User: What is the target, and where does the binder sit?

Expert: It is a DUF1499 domain-containing protein from Actinomycetota. The binder covers a patch of strands and loops where hydrophobic side chains lie among mostly positive charges.

User: The target sequence is: MAAKRLSPCAEGSQKCVSTLDTQEYCAMDPVPFTGSPEQAKAAVMKVIADFPRTSVTTEEADYVSAVFKTKVLRFKDTVEFEIDADDNMVHFRSESVPYAGSDLGANRKRMTTVREQLVAALG

The starting minibinder, with 65 residues in three helices, is: HFAEIRRIIIEEKFKSLNRKERKEYAERGIRNLKSEIKFGGEKERRELKIMLKVLKEVAKKYLGN

The predicted pose of the binder on its target:
């Protein structure tokens, strides 16, 4: 298992999605890539740069963390990406922070779009 | 129609929350918007002030005061 930086969502969370989970309420599929890990990371950086209201917090060879802000109330969501070179997968996790309630599917909706853009960029 | 669209989105969010969550969501939202207003540019500040007003109005409706 090469996803060393990401954690599964908290049990029962209504404000988190991740590729490390299998339960329907929070699971999403990772994105496969065929190029080098460096190319996969570059694709991640391009997707973040093209998305509105983002700010990169941490950037490493195989890990990127960024803050995405919602348009209406400017809530912050922490989005993390990890390049798994052993399985050739891009893993990600997105969670609203700090927030106790449901995100009303906001993290899943946004990360579905992000995933589509990653697939296109890694293609 | 900017304010109307945002009001609909905020109201739908409040409807999904219990009373404790509504208070927290409103407090978190007000805090976030005030912070963005303090550090934002003039154009963004005007839009953010409208959103703050809308959030307070909806919170009053759904928190019973």
């Amino acid at each position: 298992m090469a996803a060393k930086r990401l954690s599964p969502c908290a049990e029962g969370s209504q404000k988190c999605v991740s590729t490390l989970d299998t339960q329907e309420y929070c699971a999403m599929d990772p994105v496969p890539f065929t190029g080098s890990p460096e190319q996969a990371k570059a694709a991640v950086m391009k997707v973040i740069a093209d998305f509105p209201r983002t700010s990169v917090t941490t950037e490493e060879a195989d890990y990127v963390s960024a803050v995405f802000k919602t348009k209406v109330l400017r809530f912050k969501d922490t989005v993390e990406f990890e390049i798994d070179a052993d399985d050739n997968m891009v893993h990600f996790r997105s969670e609203s922070v700090p927030y106790a309630g449901s995100d009303l599917g906001a993290n899943r909706k946004r990360m579905t779009t992000v995933r589509e853009q990653l697939v296109a960029a890694l293609g | 129609h900017f304010a109307e669209i945002r009001r609909i989105i905020i109201e739908e969010k409040f409807k999904s929350l219990n009373r404790k969550e509504r208070k927290e969501y409103a407090e978190r939202g007000i805090r976030n918007l005030k912070s963005e207003i303090k550090f934002g540019g003039e154009k963004e500040r005007r839009e953010l002030k409208i959103m703050l007003k809308v959030l307070k109005e909806v919170a009053k409706k759904y928190l019973g005061n």

How do they meet?

Expert: All the structures and changes in binding here come from computation, not experiment. Binder helix 1 covers the target's Val72, helix 2 lies across its Leu73, Phe75 and Tyr99, and helix 3 reaches its Leu73 and Arg74. Each mutant is built on and compared with the incumbent, the best design so far.

User: Say what R28I with G29Y does to the interaction.

Expert: The pair is predicted to loosen it greatly. In helix 2, Arg28 rests against target Phe75 and Tyr99, while Gly29 grazes Phe75. The mutant has no reliable placement, so the effects of losing arginine and adding bulk cannot be separated. The start remains the incumbent.

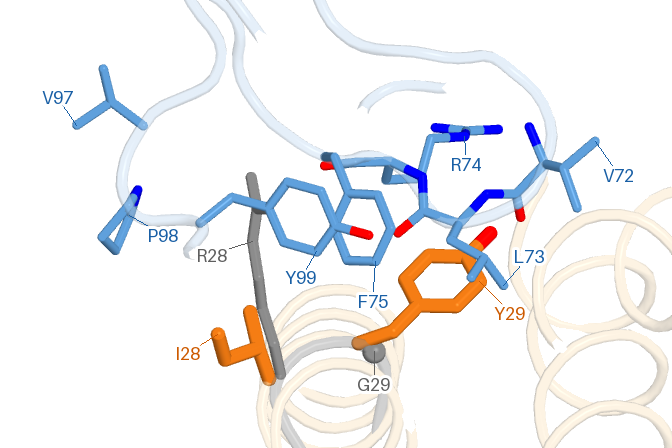
R28I and G29Y overlaid on the earlier pose, with old side chains gray, new ones orange and target residues, including Phe75 and Tyr99, blue. Here and below, any dashes link polar atoms that lie close in one sampled model; the text counts only contacts that most of the models share.

User: Sort N32H into stronger binder, weaker binder or no change.

Expert: A much weaker binder, by prediction, so the start stays. Asn32 in helix 2 lies against target Phe75. With histidine, this design has no dependable bound arrangement, and the contacts leave the cause open.

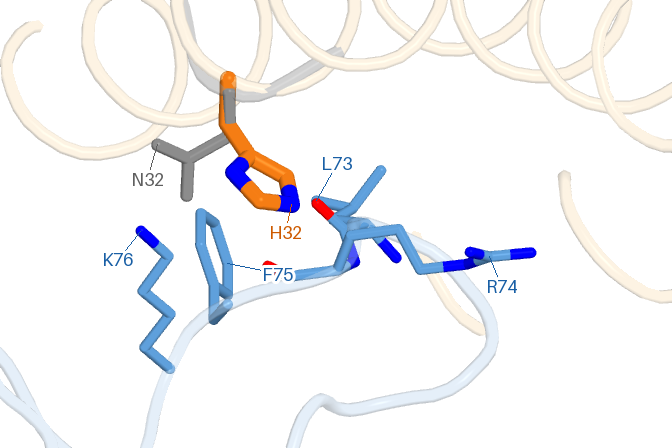
N32H on the earlier pose, beside target Arg74 and Phe75.

User: Does binding get worse or better with R28F and L33V?

Expert: Worse, the predictions say, and neither is kept. Binder Arg28 meets target Phe75 and Tyr99, and binder Leu33 meets target Leu73. The mutant's position is uncertain, and either mutation could be responsible.

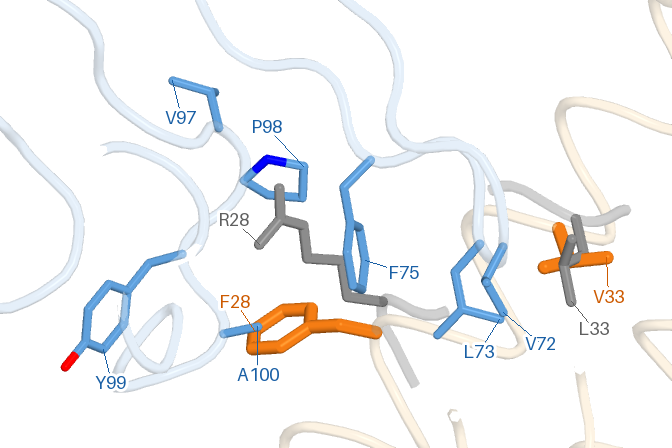
R28F and L33V with target Leu73, Phe75 and Tyr99.

User: Rate E24I as a modification to binding.

Expert: Highly beneficial, as modelled, making this the new incumbent. Glu24 in helix 2 only brushes target Tyr99, whereas isoleucine settles against target Leu104, as binder Tyr25 now does too. A branched hydrocarbon probably shields that loop leucine from water better than a charged side chain can.

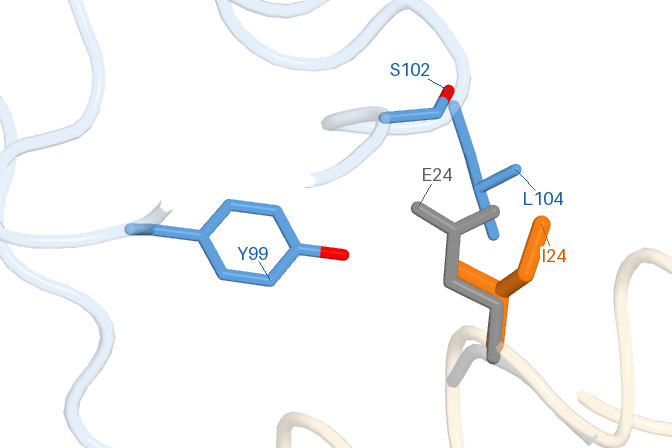
E24I near target Tyr99 and Leu104, with the old binder laid onto the new pose.

User: What does R28K do to the interaction?

Expert: It is expected to loosen it sharply, so arginine stays. In the incumbent, Arg28 lies against target Phe75 and Tyr99, forms a salt bridge with Asp77 and hydrogen-bonds to Ser96. Lysine keeps the charge but yields no trustworthy pose, suggesting that arginine's flat, hydrogen-bonding guanidinium group matters.

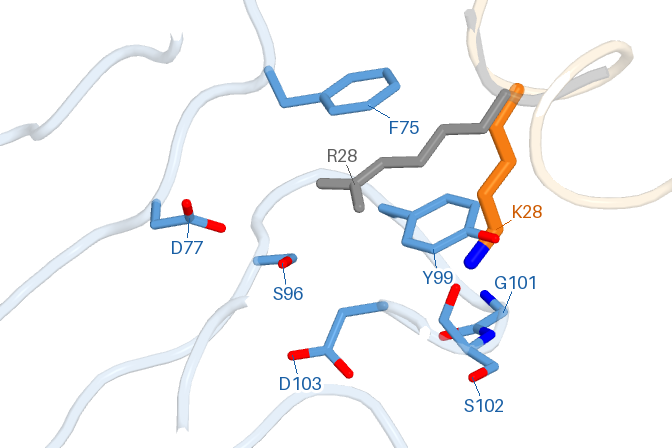
R28K on the earlier pose, among target Phe75, Asp77, Ser96 and Tyr99.

User: Is L33F with M51L stronger, weaker or unchanged?

Expert: Essentially unchanged in predicted binding, and the incumbent stands. Binder Phe33 keeps leucine's contact with target Leu73 and adds Arg74, while position 51 in helix 3 only skims target Val72 either way. Binder Ile10 gains target Leu73, but binder Glu36 loses salt bridges to target Lys69 and Lys76. The gains and losses may cancel.

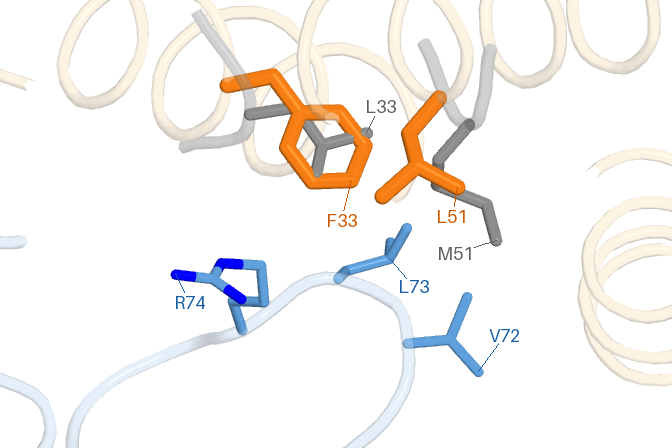
L33F and M51L with target Val72, Leu73 and Arg74.

User: Is binding worse or better with R28I alone?

Expert: Far worse, as computed, so it is dropped. Isoleucine cannot reproduce arginine's polar bonds to target Asp77 and Ser96, and no convincing complex emerges. Hydrophobicity alone seems insufficient beside the target's Phe75 and Tyr99.

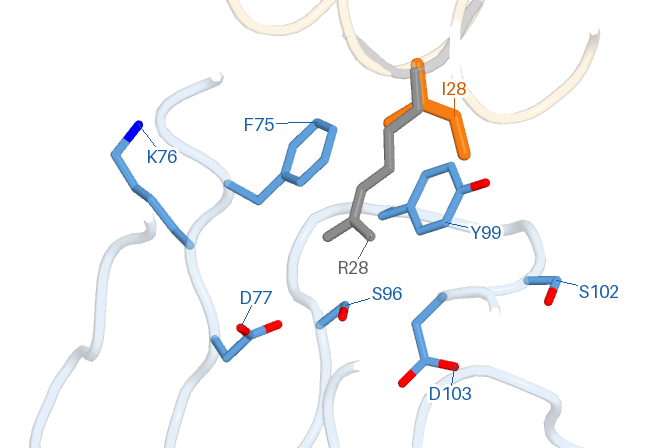
R28I on the earlier pose, near target Phe75, Asp77 and Tyr99.

User: How do you rate I9E with L48A?

Expert: Beneficial, by prediction, and both enter the incumbent. Glu9 in helix 1 keeps isoleucine's contact with target Val72 and adds a salt bridge to Lys71. In helix 3, Ala48 largely gives up leucine's contact with target Arg74, which now pairs with binder Glu47. Target Leu73 gains binder Ile10 and Met51 but loses Leu33, while binder Tyr25 and Glu36 part from target Leu104 and Lys69, respectively. Better charge matching may explain the gain, though neither mutation is tested alone.

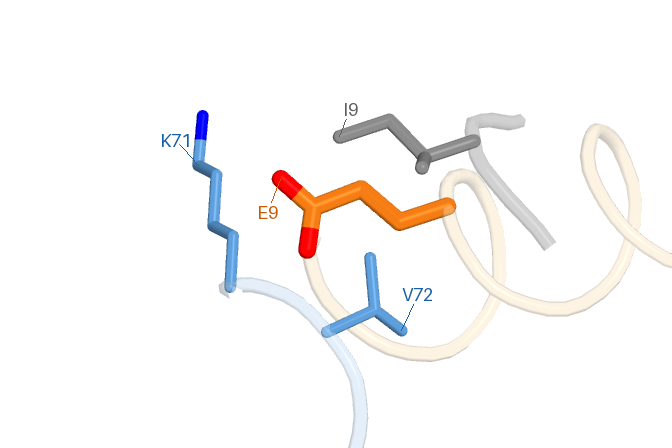
I9E beside target Lys71 and Val72.

User: Say what L17Y with N32H does to the interaction.

Expert: It tightens the modelled interaction, and both carry forward. In a binder loop, Tyr17 rests against target Leu104, which leucine hardly reaches. His32 keeps Asn32's hydrogen bonds to the backbone of target Leu73 and Arg74 and its contact with Phe75, and also leans on Arg74. Binder Glu44 gains a backbone hydrogen bond with Arg74, although binder Arg28 loses its bridge to target Asp77. N32H alone fares badly in the starting design, so either its surroundings now suit it or Tyr17 outweighs its cost.

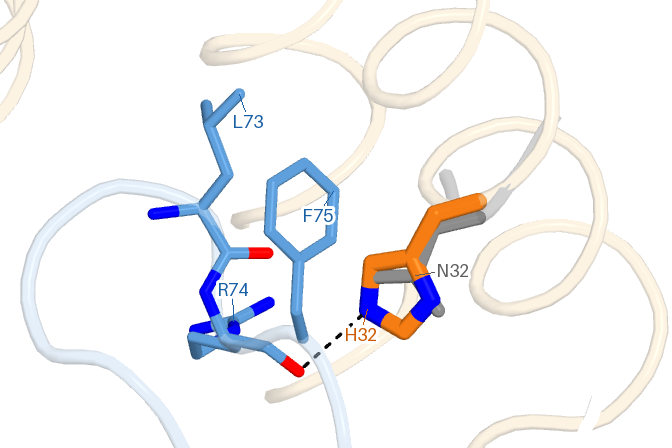
N32H with target Leu73, Arg74 and Phe75.

User: Which bin takes E21L with M51Y: stronger, weaker or no change?

Expert: Much weaker, according to the prediction, and both are discarded. Glu21 in helix 2 contacts target Leu104, which Leu21 scarcely reaches. Tyr51 meets target Leu73 and Arg74, as methionine does, but binder Glu9 and Glu44 lose their bonds to target Lys71 and Arg74. The bulkier ring may shift the binder, though either mutation could be at fault.

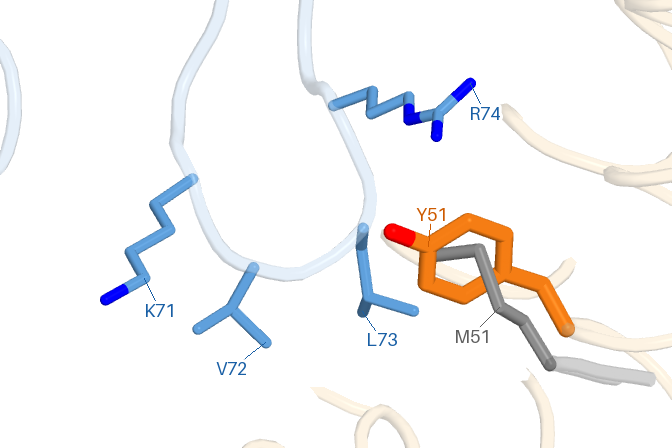
M51Y near target Leu73 and Arg74.

User: Does H32L make binding worse or better?

Expert: Worse is the expectation, so histidine stays. Leucine still touches target Phe75 but gives up the contact with Arg74 and the hydrogen bonds to the target backbone, which its side chain cannot make. Binder Glu36 and Glu44 also let go of Arg74.

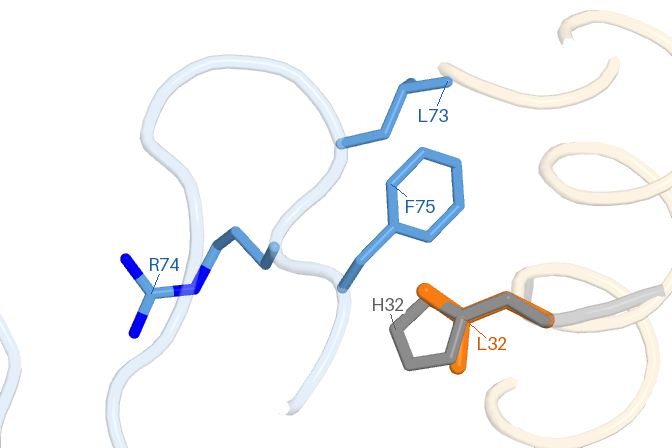
H32L beside target Leu73, Arg74 and Phe75.

User: Rate E9Y together with K13R.

Expert: Very harmful to predicted binding, and neither is kept. Both original helix 1 residues touch target Val72, and Glu9 pairs with target Lys71. Tyrosine lacks the charge for that pairing, a plausible cost, but the mutant cannot be placed reliably and Arg13 may contribute.

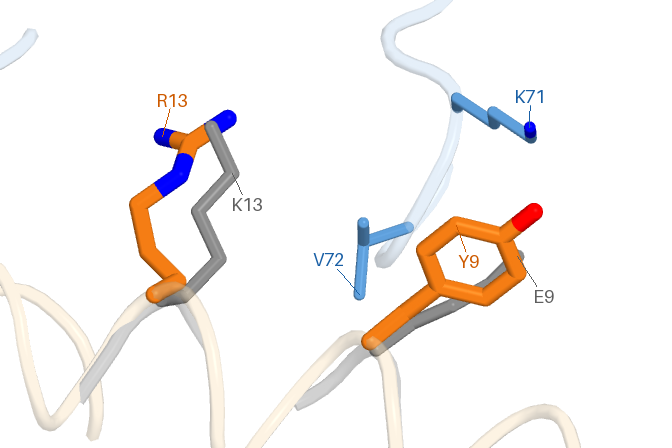
E9Y and K13R on the earlier pose, by target Lys71 and Val72.

User: What happens to the interaction with E44R?

Expert: It loosens greatly in the prediction, leaving the incumbent in place. Glu44 in helix 3 makes a backbone hydrogen bond with target Arg74, while the mutant has no clear docking position. Reversing the charge near target Lys69, Arg74 and Lys76 probably brings repulsion.

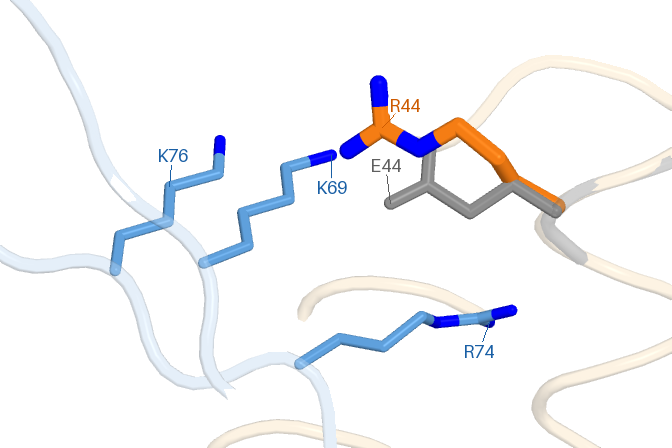
E44R on the earlier pose, near target Lys69, Arg74 and Lys76.

User: Sort R6D with L55W: stronger, weaker or no change?

Expert: A far weaker binder, as computed, so the pair is dropped. Asp6 in helix 1 removes a positive charge near target Arg74 and touches Val72. Trp55 in helix 3 presses against target Leu73, which leucine only grazes. Both look helpful locally, yet binder Tyr25 loses target Leu73 and Phe75, and binder Lys13 loses Val72. The large indole might displace helix 2, but its effect is not isolated.

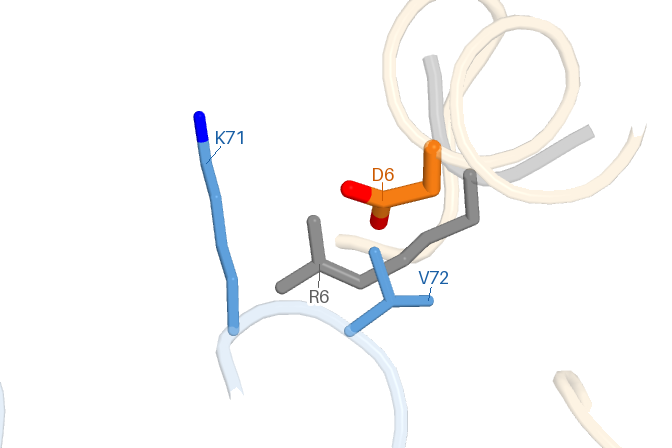
R6D with target Lys71 and Val72.

User: Is binding worse or better with R28G and E36D?

Expert: Much worse, as modelled, and the incumbent holds. Without a side chain, Gly28 loses target Tyr99 and Ser96 and only just reaches Phe75. Asp36 in helix 2, shorter than glutamate, loses the salt bridge to target Arg74 and merely brushes Lys76. Lost reach at either position could matter.

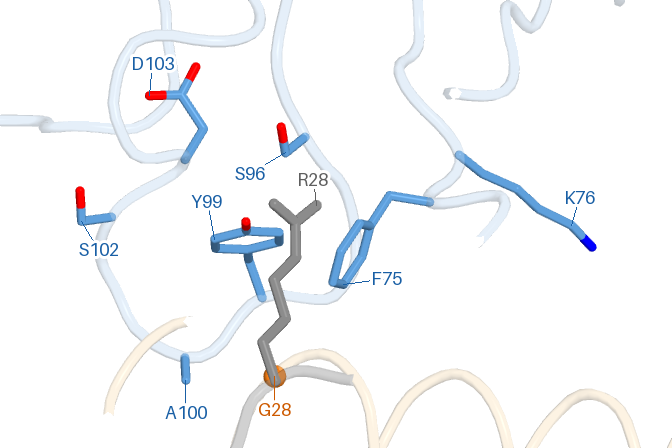
R28G among target Phe75, Ser96 and Tyr99.

User: How does H32F rate?

Expert: Neutral for predicted binding, so histidine remains. Phenylalanine loses the hydrogen bonds to the target backbone but still lies against Arg74 and Phe75. Binder Glu36 switches from target Arg74 to Lys76, and binder Glu9 and Glu44 lose their polar links. Since leucine fares worse, a flat ring may matter more than hydrogen bonding in this background.

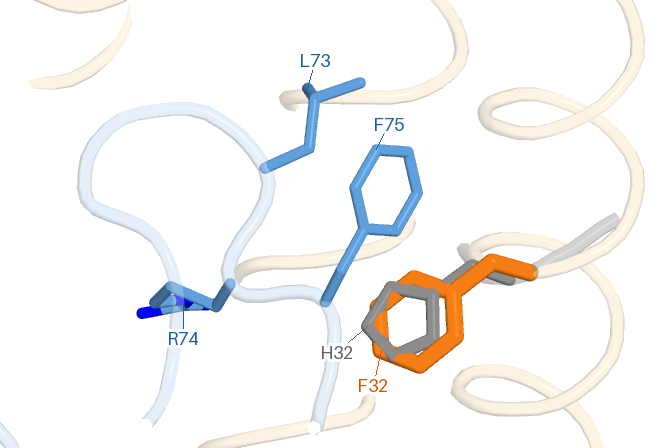
H32F beside target Leu73, Arg74 and Phe75.

User: Say what Y25H with R28H does to the interaction.

Expert: It is predicted to loosen it severely, and neither is adopted. Binder Tyr25 spans target Leu73, Phe75 and Leu104, while binder Arg28 engages Phe75, Tyr99 and Ser96. The smaller histidines may fail to cover that surface, though there is no credible pose to confirm it.

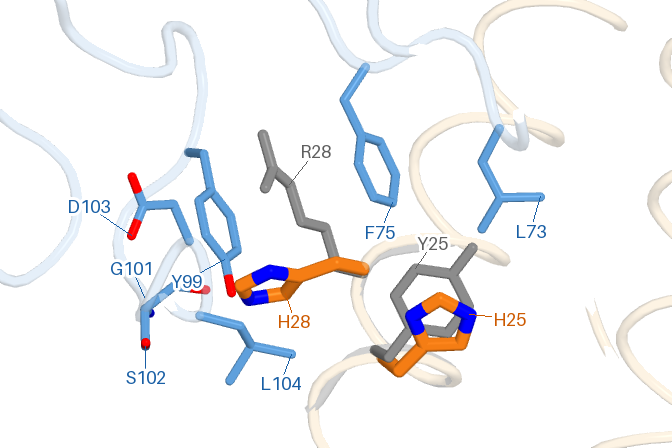
Y25H and R28H on the earlier pose, with target Leu73, Phe75, Tyr99 and Leu104.

User: Which design is best overall?

Expert: The one carrying I9E, L17Y, E24I, N32H and L48A. It is predicted to bind far better than the start, with a confidently modelled interface.

Its sequence is: HFAEIRRIEIEEKFKSYNRKERKIYAERGIRHLKSEIKFGGEKERREAKIMLKVLKEVAKKYLGN

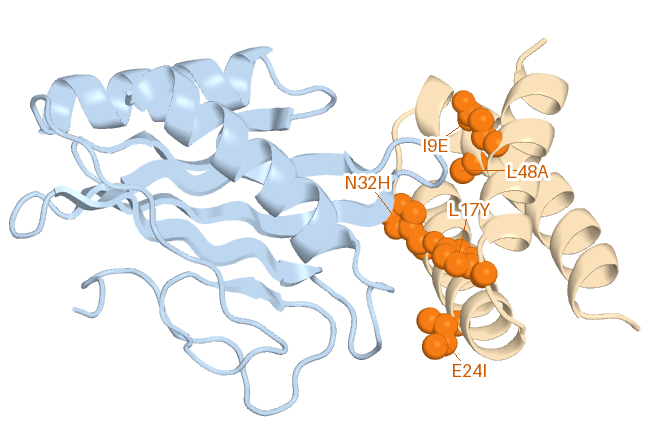
The final complex, with the target pale blue, the binder pale orange and side chains that differ from the start as orange spheres.

User: What does this target want from a binder?

Expert: The predictions favor an interface centred on helix 2, with Arg28 against target Phe75, Tyr99 and Ser96. Every mutant replacing that arginine does worse, even with lysine. They also favor hydrophobic cover for target Leu104 from binder Ile24, alongside Tyr25 and possibly Tyr17. In the final background, binder position 32 suits a ring, histidine or phenylalanine, against target Arg74 and Phe75.

Around this core they favor acidic side chains, with binder Glu9 facing target Lys71 and binder Glu36, Glu44 and Glu47 around target Arg74. They argue against arginine at binder position 44 and leucine at 32. Large aromatics at 51 and 55 also look risky, though that evidence comes only from paired mutations.